The target is an ester cyclase from Bacteroidota.

Target sequence: MSTAQNKNLLLQYNKEVIEKGDMEFFQQIATVDFINHSAPEGMSNGIDGVIYFFANVIHTALTDITVHVLDMVAEENKVATRKEINGIHTGSLFGIPATGKKITITVIDIFTVLDGKLKEHWGENNFASVIQSLQ

Starting minibinder sequence: SLKDLAGAHLDPDDEEAQKKEVRKLVKKLGKNAAIIQSAGKMFFLPPNADEKQFEQMDKFVERAFKKGESVTLYPVN

This is the structural model for those sequences.
């Protein structure tokens, strides 16, 4: 597959899964043995962990979720992205009642693509610092 | 609550006291999920966690103490 096709897959992931919370779409575009190497300890590092995080943590706490892709580079089967995930804090987030504040989570991550599907993920983000700032 | 562990007076050199306090606070959450955070790292405790999952949480807390870090507990939903 081309690097352009791999970038497009990641743009679809950012829009359909992150912004819209479409977990059925995520299951369609990820390999059955998908691995998030950066999953928190105790959380599934597979498809179920991604579903839980976006469906049960993010989309229950934030509204008006958008993803701004700042950089995206691809080579071979890898896509590296620098992005911001924005939302409005309108529901409970880790026990913090809605504040109405705009939240911005910064992310740098790498996905591998296998046969047109997401296979592996590594990432770094400032989510923990954002949570602390809401206290 | 977000202040449960942050407000507790715990000896940073007493791993057993901190693990006991974390378990005590998680039990107050009932069968809900929780996040335990230390120095930007997170441990997710799933809902209806079993003893093996609590033991994994204990190891996370223990590693945090060995580094001189504090822990914070967040209920999930």
């Amino acid at each position: 597959m081309s690097t352009a096709q791999n970038k497009n897959l990641l743009l679809q992931y950012n829009k359909e899964v992150i912004e819209k919370g479409d977990m059925e779409f995520f299951q369609q575009i990820a390999t059955v043995d998908f691995i998030n190497h950066s999953a928190p300890e105790g959380m599934s590092n597979g498809i179920d962990g991604v579903i839980y995080f976006f469906a049960n943590v993010i989309h229950t706490a934030l509204t008006d979720i958008t993803v701004h892709v700042l950089d995206m580079v691809a080579e071979e089967n890898k896509v590296a992205t620098r992005k911001e995930i924005n939302g409005i804090h309108t529901g409970s987030l880790f026990g913090i009642p809605a504040t109405g504040k705009k939240i911005t989570i910064t992310v740098i991550d790498i996905f591998t693509v296998l046969d047109g599907k997401l296979k592996e993920h590594w990432g770094e983000n400032n989510f923990a610092s954002v949570i602390q700032s809401l206290q | 609550s977000l202040k449960d562990l942050a407000g507790a007076h715990l000896d940073p050199d007493d791993e057993e006291a901190q693990k006991k306090e974390v378990r005590k606070l998680v039990k107050k959450l009932g069968k809900n999920a929780a996040i335990i955070q230390s120095a930007g790292k997170m441990f997710f405790l799933p809902p209806n966690a079993d003893e093996k999952q609590f033991e994994q949480m204990d190891k996370f807390v223990e590693r945090a103490f060995k580094k001189g870090e504090s822990v914070t507990l967040y209920p999930v939903n």

Every structure and every verdict on binding here comes from computation, not from experimental measurement.

Trial 1. With F44R+F60L+Y74F, does the binder become less sticky toward the target?

Result: Yes, it is predicted to be less sticky than the parent sequence, the best design so far. The binder's F44 lies against target G42, M43 and Y52 and pairs its backbone with E41. Binder F60 grazes E41, while Y74 rests on target F94 and I131 and hydrogen-bonds to Q135. The variant has no reliable pose, so the loss cannot be traced to one mutation.

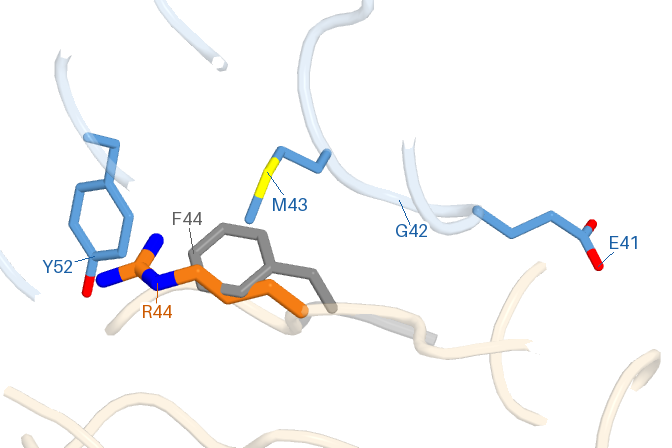
F44R, laid onto the parent's pose, beside target E41, G42, M43 and Y52, with the old side chain gray, the new one orange and target residues blue. Only one of the repeated predictions is pictured each time, with dashes for its possible hydrogen bonds; the text counts only contacts that most of the models share.

Trial 2. Would Q18V+R63K+T72S compromise the binder's hold?

Result: Yes, the predicted hold weakens, and the pose becomes uncertain. Of these binder residues, only R63 steadily contacts the target, through a salt bridge with E41. Lysine keeps the charge but has less reach, which may matter, though the other mutations could also contribute.

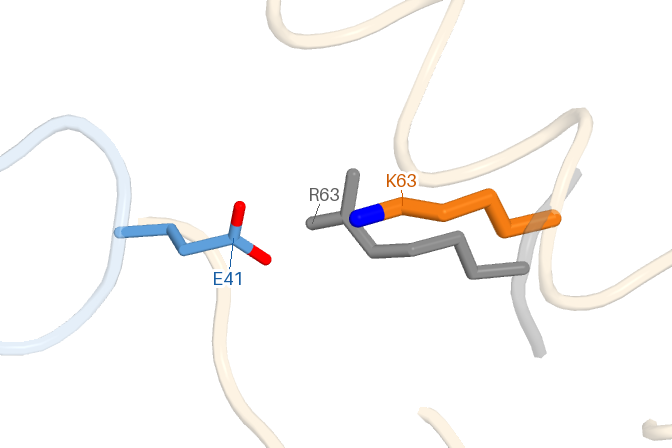
R63K beside target E41.

Trial 3. Good or bad for binding: F44V?

Result: Bad, by prediction, with no dependable pose. Valine suits a strand, but it is probably too short to replace the ring lying against target G42, M43 and Y52.

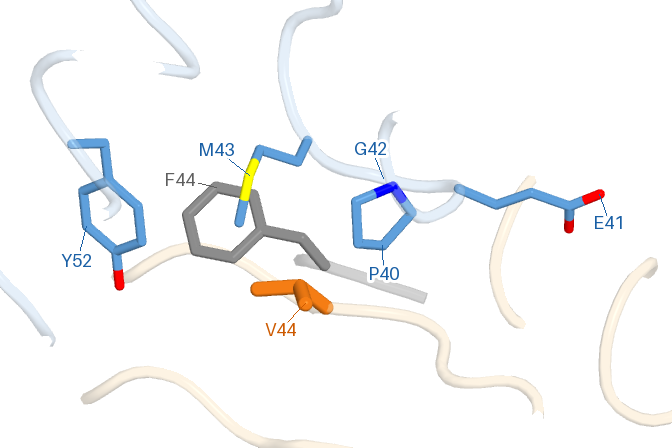
F44V among target P40, E41, G42, M43 and Y52.

Trial 4. Is F43Y beneficial, detrimental or neutral?

Result: Detrimental in the model, which no longer places the binder reliably. The binder's F43 rests on target E41 and G42. Tyrosine adds only a hydroxyl, so the site may lack room or a partner for that polar tip.

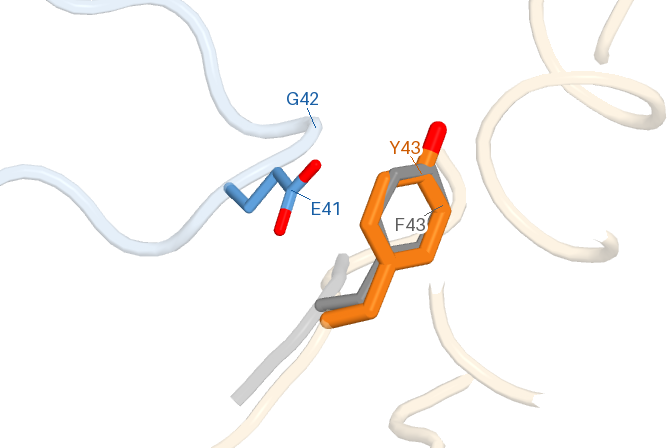
F43Y beside target E41 and G42.

Trial 5. Does F43S make the binder less sticky?

Result: Yes, less sticky is the prediction, again without a trustworthy pose. Serine removes the ring that covers target E41 and G42. Taken with F43Y, this suggests that the position favors a large, wholly nonpolar side chain.

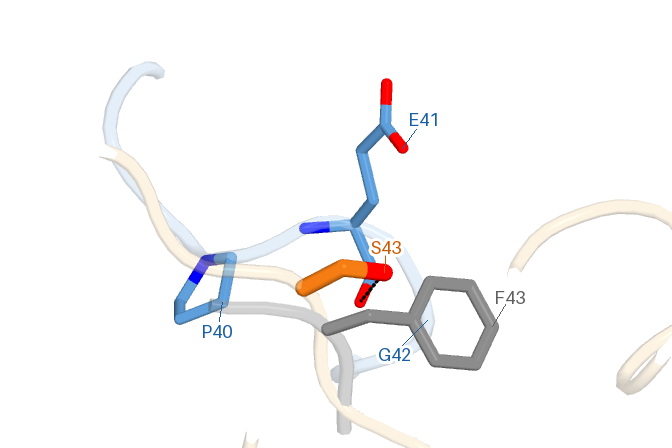
F43S near target P40, E41 and G42.

Trial 6. Would L2I+M42L+F43Y loosen the binder's grip?

Result: Yes, the modelled grip loosens and the pose is unresolved. The binder's L2 has no lasting contact, while its M42 touches target A128 and pairs its backbone with E41. F43Y is unfavorable alone, so this says little about the other two mutations.

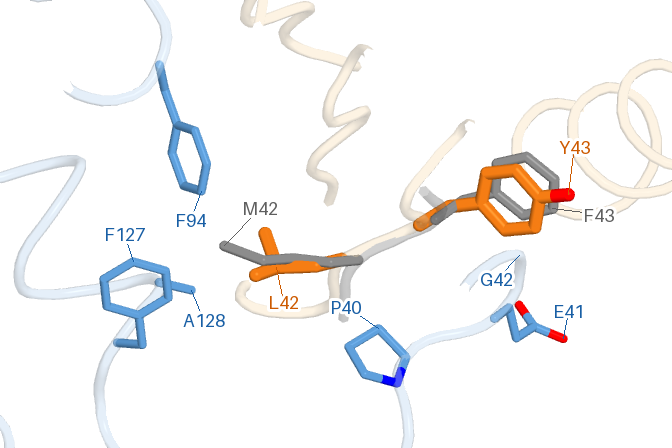
M42L+F43Y with target P40, E41, G42, F94, F127 and A128.

Trial 7. Is M42I good or bad for binding?

Result: Bad, as computed. Isoleucine branches near the backbone and may not reach target A128 as flexible methionine does. The pose is again uncertain, as after every mutation so far, so the starting interface may simply be fragile.

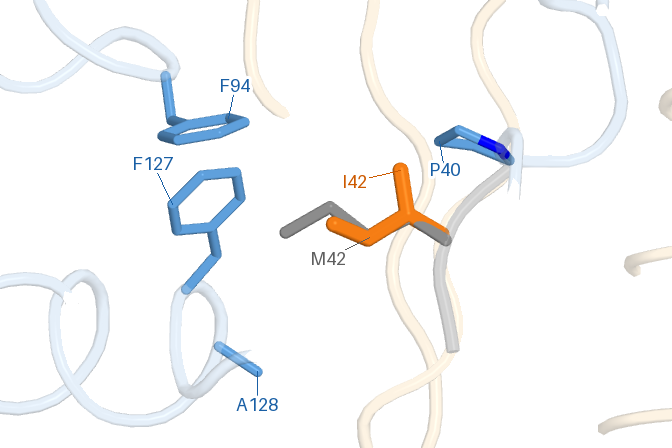
M42I near target P40, F94, F127 and A128.

Trial 8. Which label fits K3A+Q37I+V61I: beneficial, detrimental or neutral?

Result: Beneficial, with a large predicted gain, and this becomes the parent sequence. The binder's Q37 only brushes target A128 and Q132, whereas I37 settles against A128. Binder A3 meets target P97, where K3 had no steady contact, and position 61 still makes none.

Elsewhere, binder A6 gains contacts with target G95 and Q135, and binder M42 with P40, although binder N77 loses its hydrogen bond to T60. Nonpolar side chains plausibly suit A128 and P97 better than polar ones, but no mutation here is tested alone.

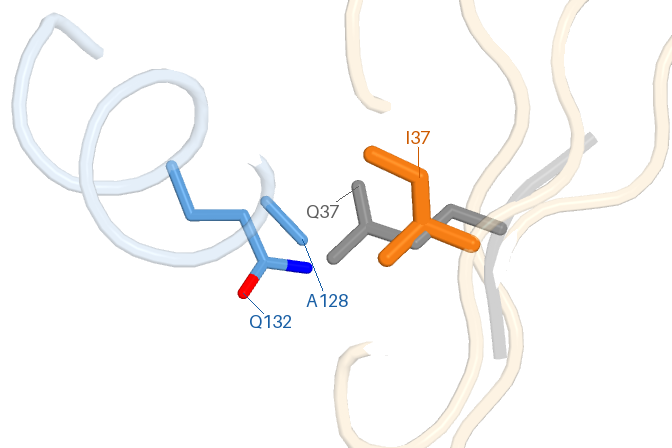
Q37I beside target A128 and Q132.

Trial 9. With I35A+L45V+T72S, is the binder less sticky?

Result: No, it is predicted to be stickier, and it becomes the parent sequence. The binder's A35 keeps the contact that I35 makes with target F94, and position 45 stays off the interface. Binder T72 hydrogen-bonds to target Q132, which S72 only grazes, and binder M42 loses its backbone bond to E41.

In exchange, binder I37 extends its packing to target I131 and Q132. The smaller side chains may let the sheet settle differently, with nonpolar contact outweighing the lost hydrogen bonds.

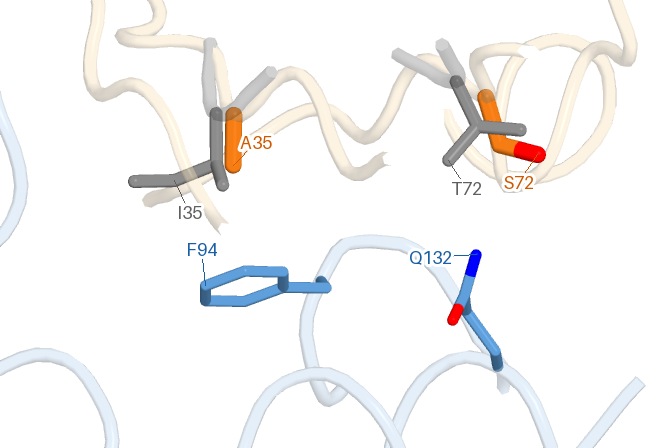
I35A+T72S with target F94 and Q132.

Trial 10. Would A39D compromise the hold?

Result: Unlikely; the predicted hold is about the same, and the parent sequence stays. The binder's A39 sits in a loop with no steady target contact, and aspartate only skims target Q132. The charge probably remains in water at little cost.

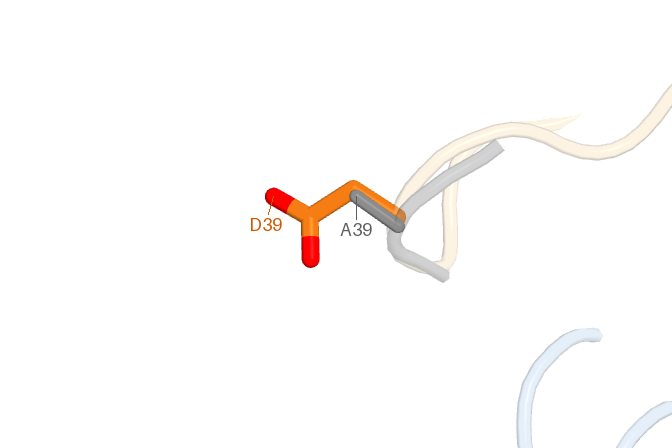
A39D, with no target residue close enough to draw.

Trial 11. Good or bad for binding: Y74F?

Result: Neither, in the prediction, so tyrosine stays. Both rings lie against target F94, I96 and I131, and phenylalanine also touches Q135. In this parent sequence, the ring appears to matter more than its hydroxyl.

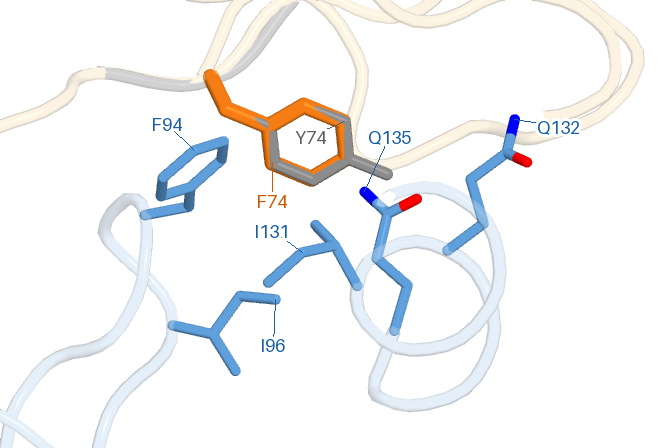
Y74F among target F94, I96, I131, Q132 and Q135.

Trial 12. Is L10F best labelled beneficial, detrimental or neutral?

Result: Beneficial, as modelled, and it becomes the parent sequence. Neither leucine nor phenylalanine at this position in the binder's first strand steadily touches the target, so contacts do not explain the gain. The ring might help support the binder's own fold.

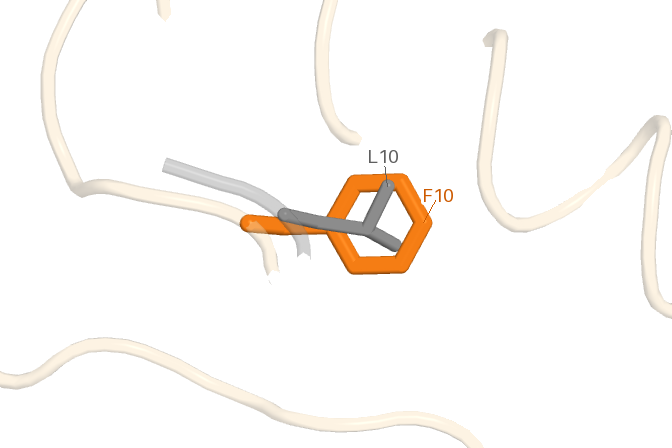
L10F, with no target residue close enough to draw.

Trial 13. Does A35G+Y74R+N77I leave the binder less sticky?

Result: Yes, far less sticky by prediction. Binder G35 nearly loses the contact that alanine makes with target F94. Binder R74 still touches target F94 and I96 and hydrogen-bonds to Q135 and the F94 backbone, but gives up I131. Binder I77 makes only glancing contacts, without N77's backbone bond to target Y52.

Binder V76 gains a backbone bond to target F94, yet I37 comes away from F94 and A128, and binder M42 from F127. New hydrogen bonds seem a poor substitute for this nonpolar packing.

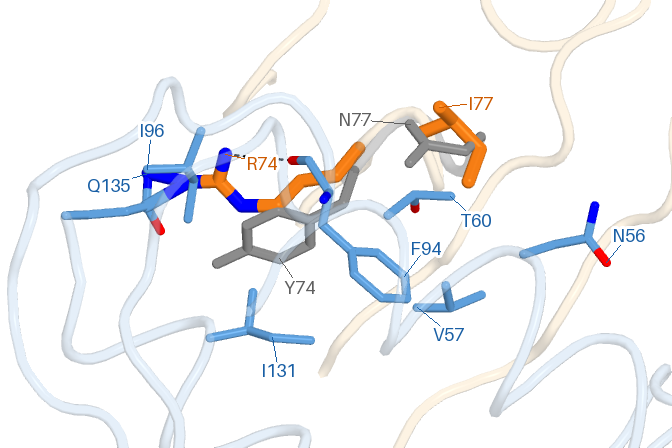
Y74R+N77I with target N56, V57, T60, F94, I96, I131 and Q135.

Trial 14. Would A6S+A33V+N77G weaken the hold?

Result: Unlikely; the computed hold hardly changes, and the mutations are not kept. Binder S6 retains alanine's contact with target G95 and adds hydrogen bonds to the F94 and G95 backbone and to Q135. Binder position 33 grazes target Y52 either way, while G77 lacks N77's backbone bond to it. Gains and losses may cancel, or these peripheral contacts may matter little.

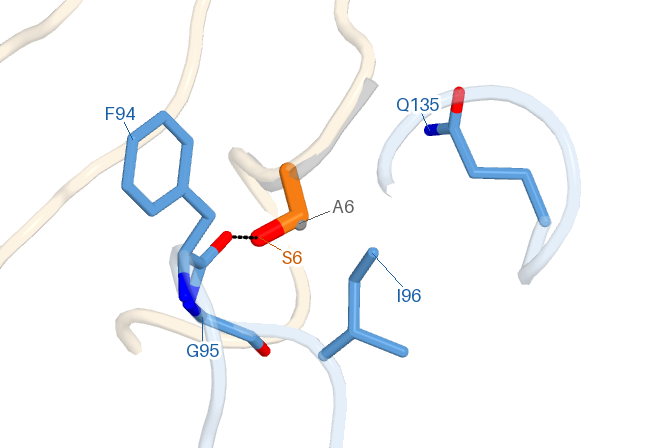
A6S beside target F94, G95, I96 and Q135.

Trial 15. Is A35S+F43M+F60L good or bad for binding?

Result: Bad, according to the model, and the parent sequence stands. Binder S35 still meets target F94 and binder M43 still meets E41, while L60 loses F60's faint touch on E41. These similar contacts leave the drop unexplained. Possible causes are a hydroxyl against nonpolar F94 or the removal of two binder rings.

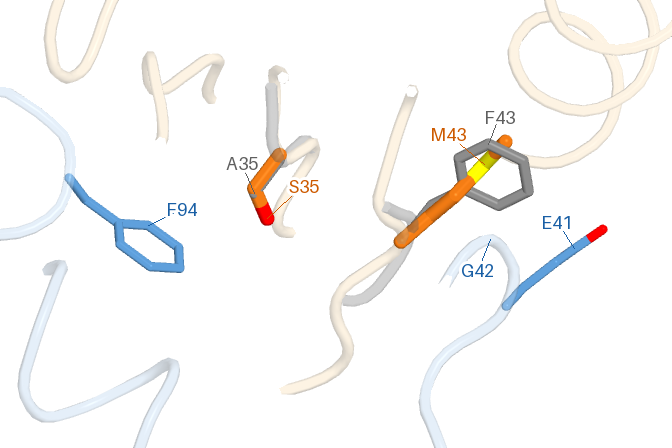
F43M+A35S with target E41, G42 and F94.

Trial 16. Beneficial, detrimental or neutral: L2V?

Result: Neutral in the prediction, so leucine stays. The binder's L2 only brushes target G95, and the shorter valine has no lasting contact. Binder Y74 also slips off target I96, apparently at little cost.

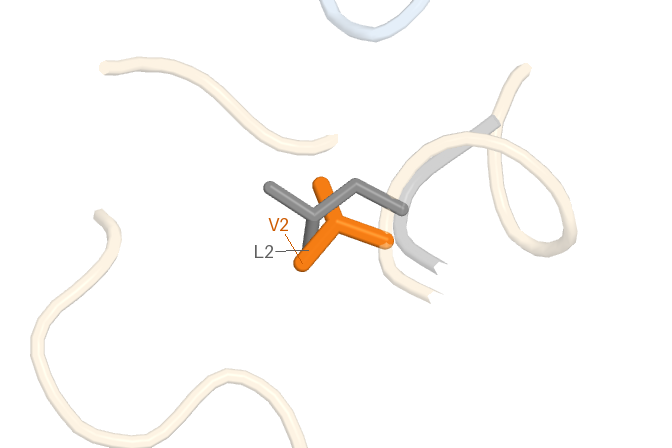
L2V, with no target residue close enough to draw.

Trial 17. With A3N+M42A+Y74W, does the binder become less sticky?

Result: Yes, predicted stickiness falls sharply. Binder N3 keeps alanine's contact with target P97, and W74 keeps tyrosine's contacts while adding Q132. However, binder M42 lies against target P40, F94, F127 and A128, whereas alanine merely grazes P40 and E41. Binder I37 also loses target F94, I131 and Q132.

The space left by methionine is a likely cause, though bulky tryptophan could also displace I37.

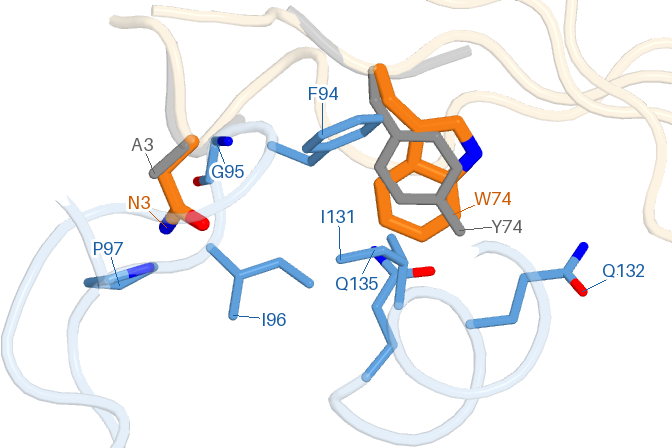
Y74W+A3N with target F94, G95, I96, P97, I131, Q132 and Q135.

Trial 18. Would G7P compromise the binder's hold?

Result: Yes, the hold is expected to weaken. The binder's G7 skims target Q135, while proline skims F94, G95 and I96. Binder Y74 loses I96, but that also happens in neutral trials. More plausibly, proline's rigid ring and missing backbone NH disturb the binder's first strand.

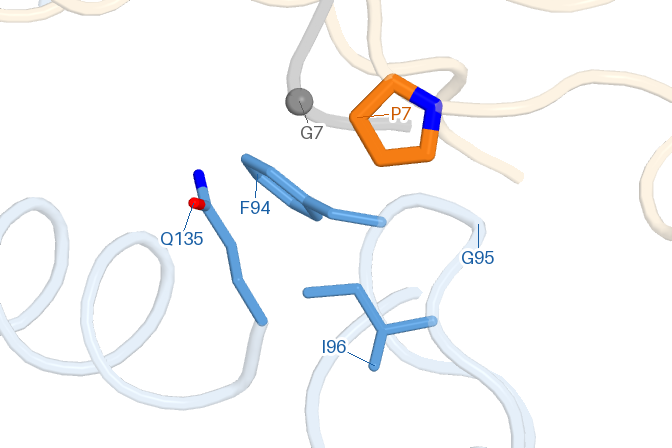
G7P near target F94, G95, I96 and Q135.

Trial 19. Good or bad for binding: K41V?

Result: Neither, as predicted, and lysine stays. The binder's K41 only grazes target A128, and valine makes no steady contact. Binder P75 gains a backbone bond to target G95, while I37 loses F94 and Y74 loses I96, shifts that may offset one another.

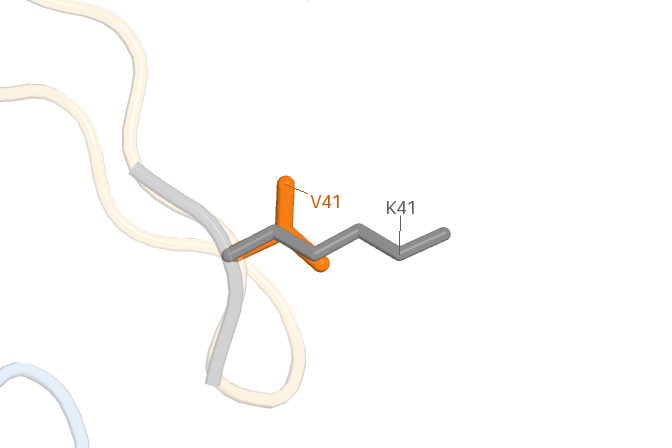
K41V, with no target residue close enough to draw.

The best design overall comes from trial 12 and carries K3A+L10F+I35A+Q37I+L45V+V61I+T72S. It has a confidently modelled interface and is predicted to bind far better than the start.

Final sequence: SLADLAGAHFDPDDEEAQKKEVRKLVKKLGKNAAAIISAGKMFFVPPNADEKQFEQMDKFIERAFKKGESVSLYPVN

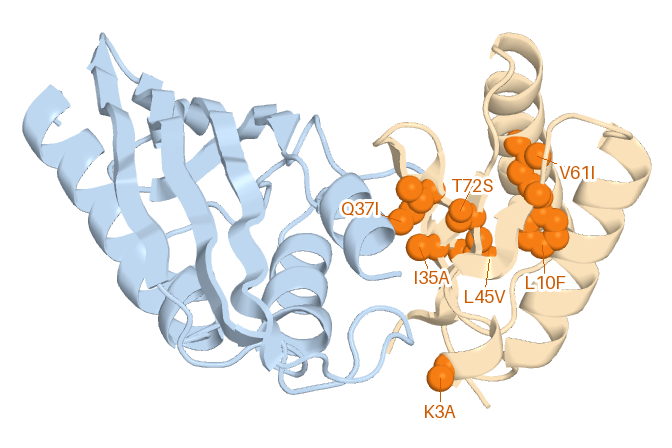
The whole final complex, with the target pale blue, the binder pale orange and side chains that differ from the start as orange spheres.

What does this target want from a binder? The predictions favor nonpolar cover over target F94 and nearby I96, F127, A128 and I131. The binder supplies it with a long, flexible M42, a branched I37 and an aromatic ring at 74, either tyrosine or phenylalanine, supported by A35, P75 and V76. Binder A3 and A6 add small contacts at target P97 and G95.

Along target E41 to M43 and at Y52, the predictions favor the binder's phenylalanines at 43 and 44, with the F44 backbone bonded to E41 and R63 forming a salt bridge to it. They also favor phenylalanine at binder position 10, away from the interface, while positions 2, 39 and 41 tolerate the changes tried.

The predictions argue against isoleucine at binder position 42, tyrosine or serine at 43, valine at 44 and proline at 7. Less certainly, since these changes come only in groups, they discourage shrinking M42, putting glycine or serine at 35, and trading nonpolar packing at 74 for hydrogen bonds.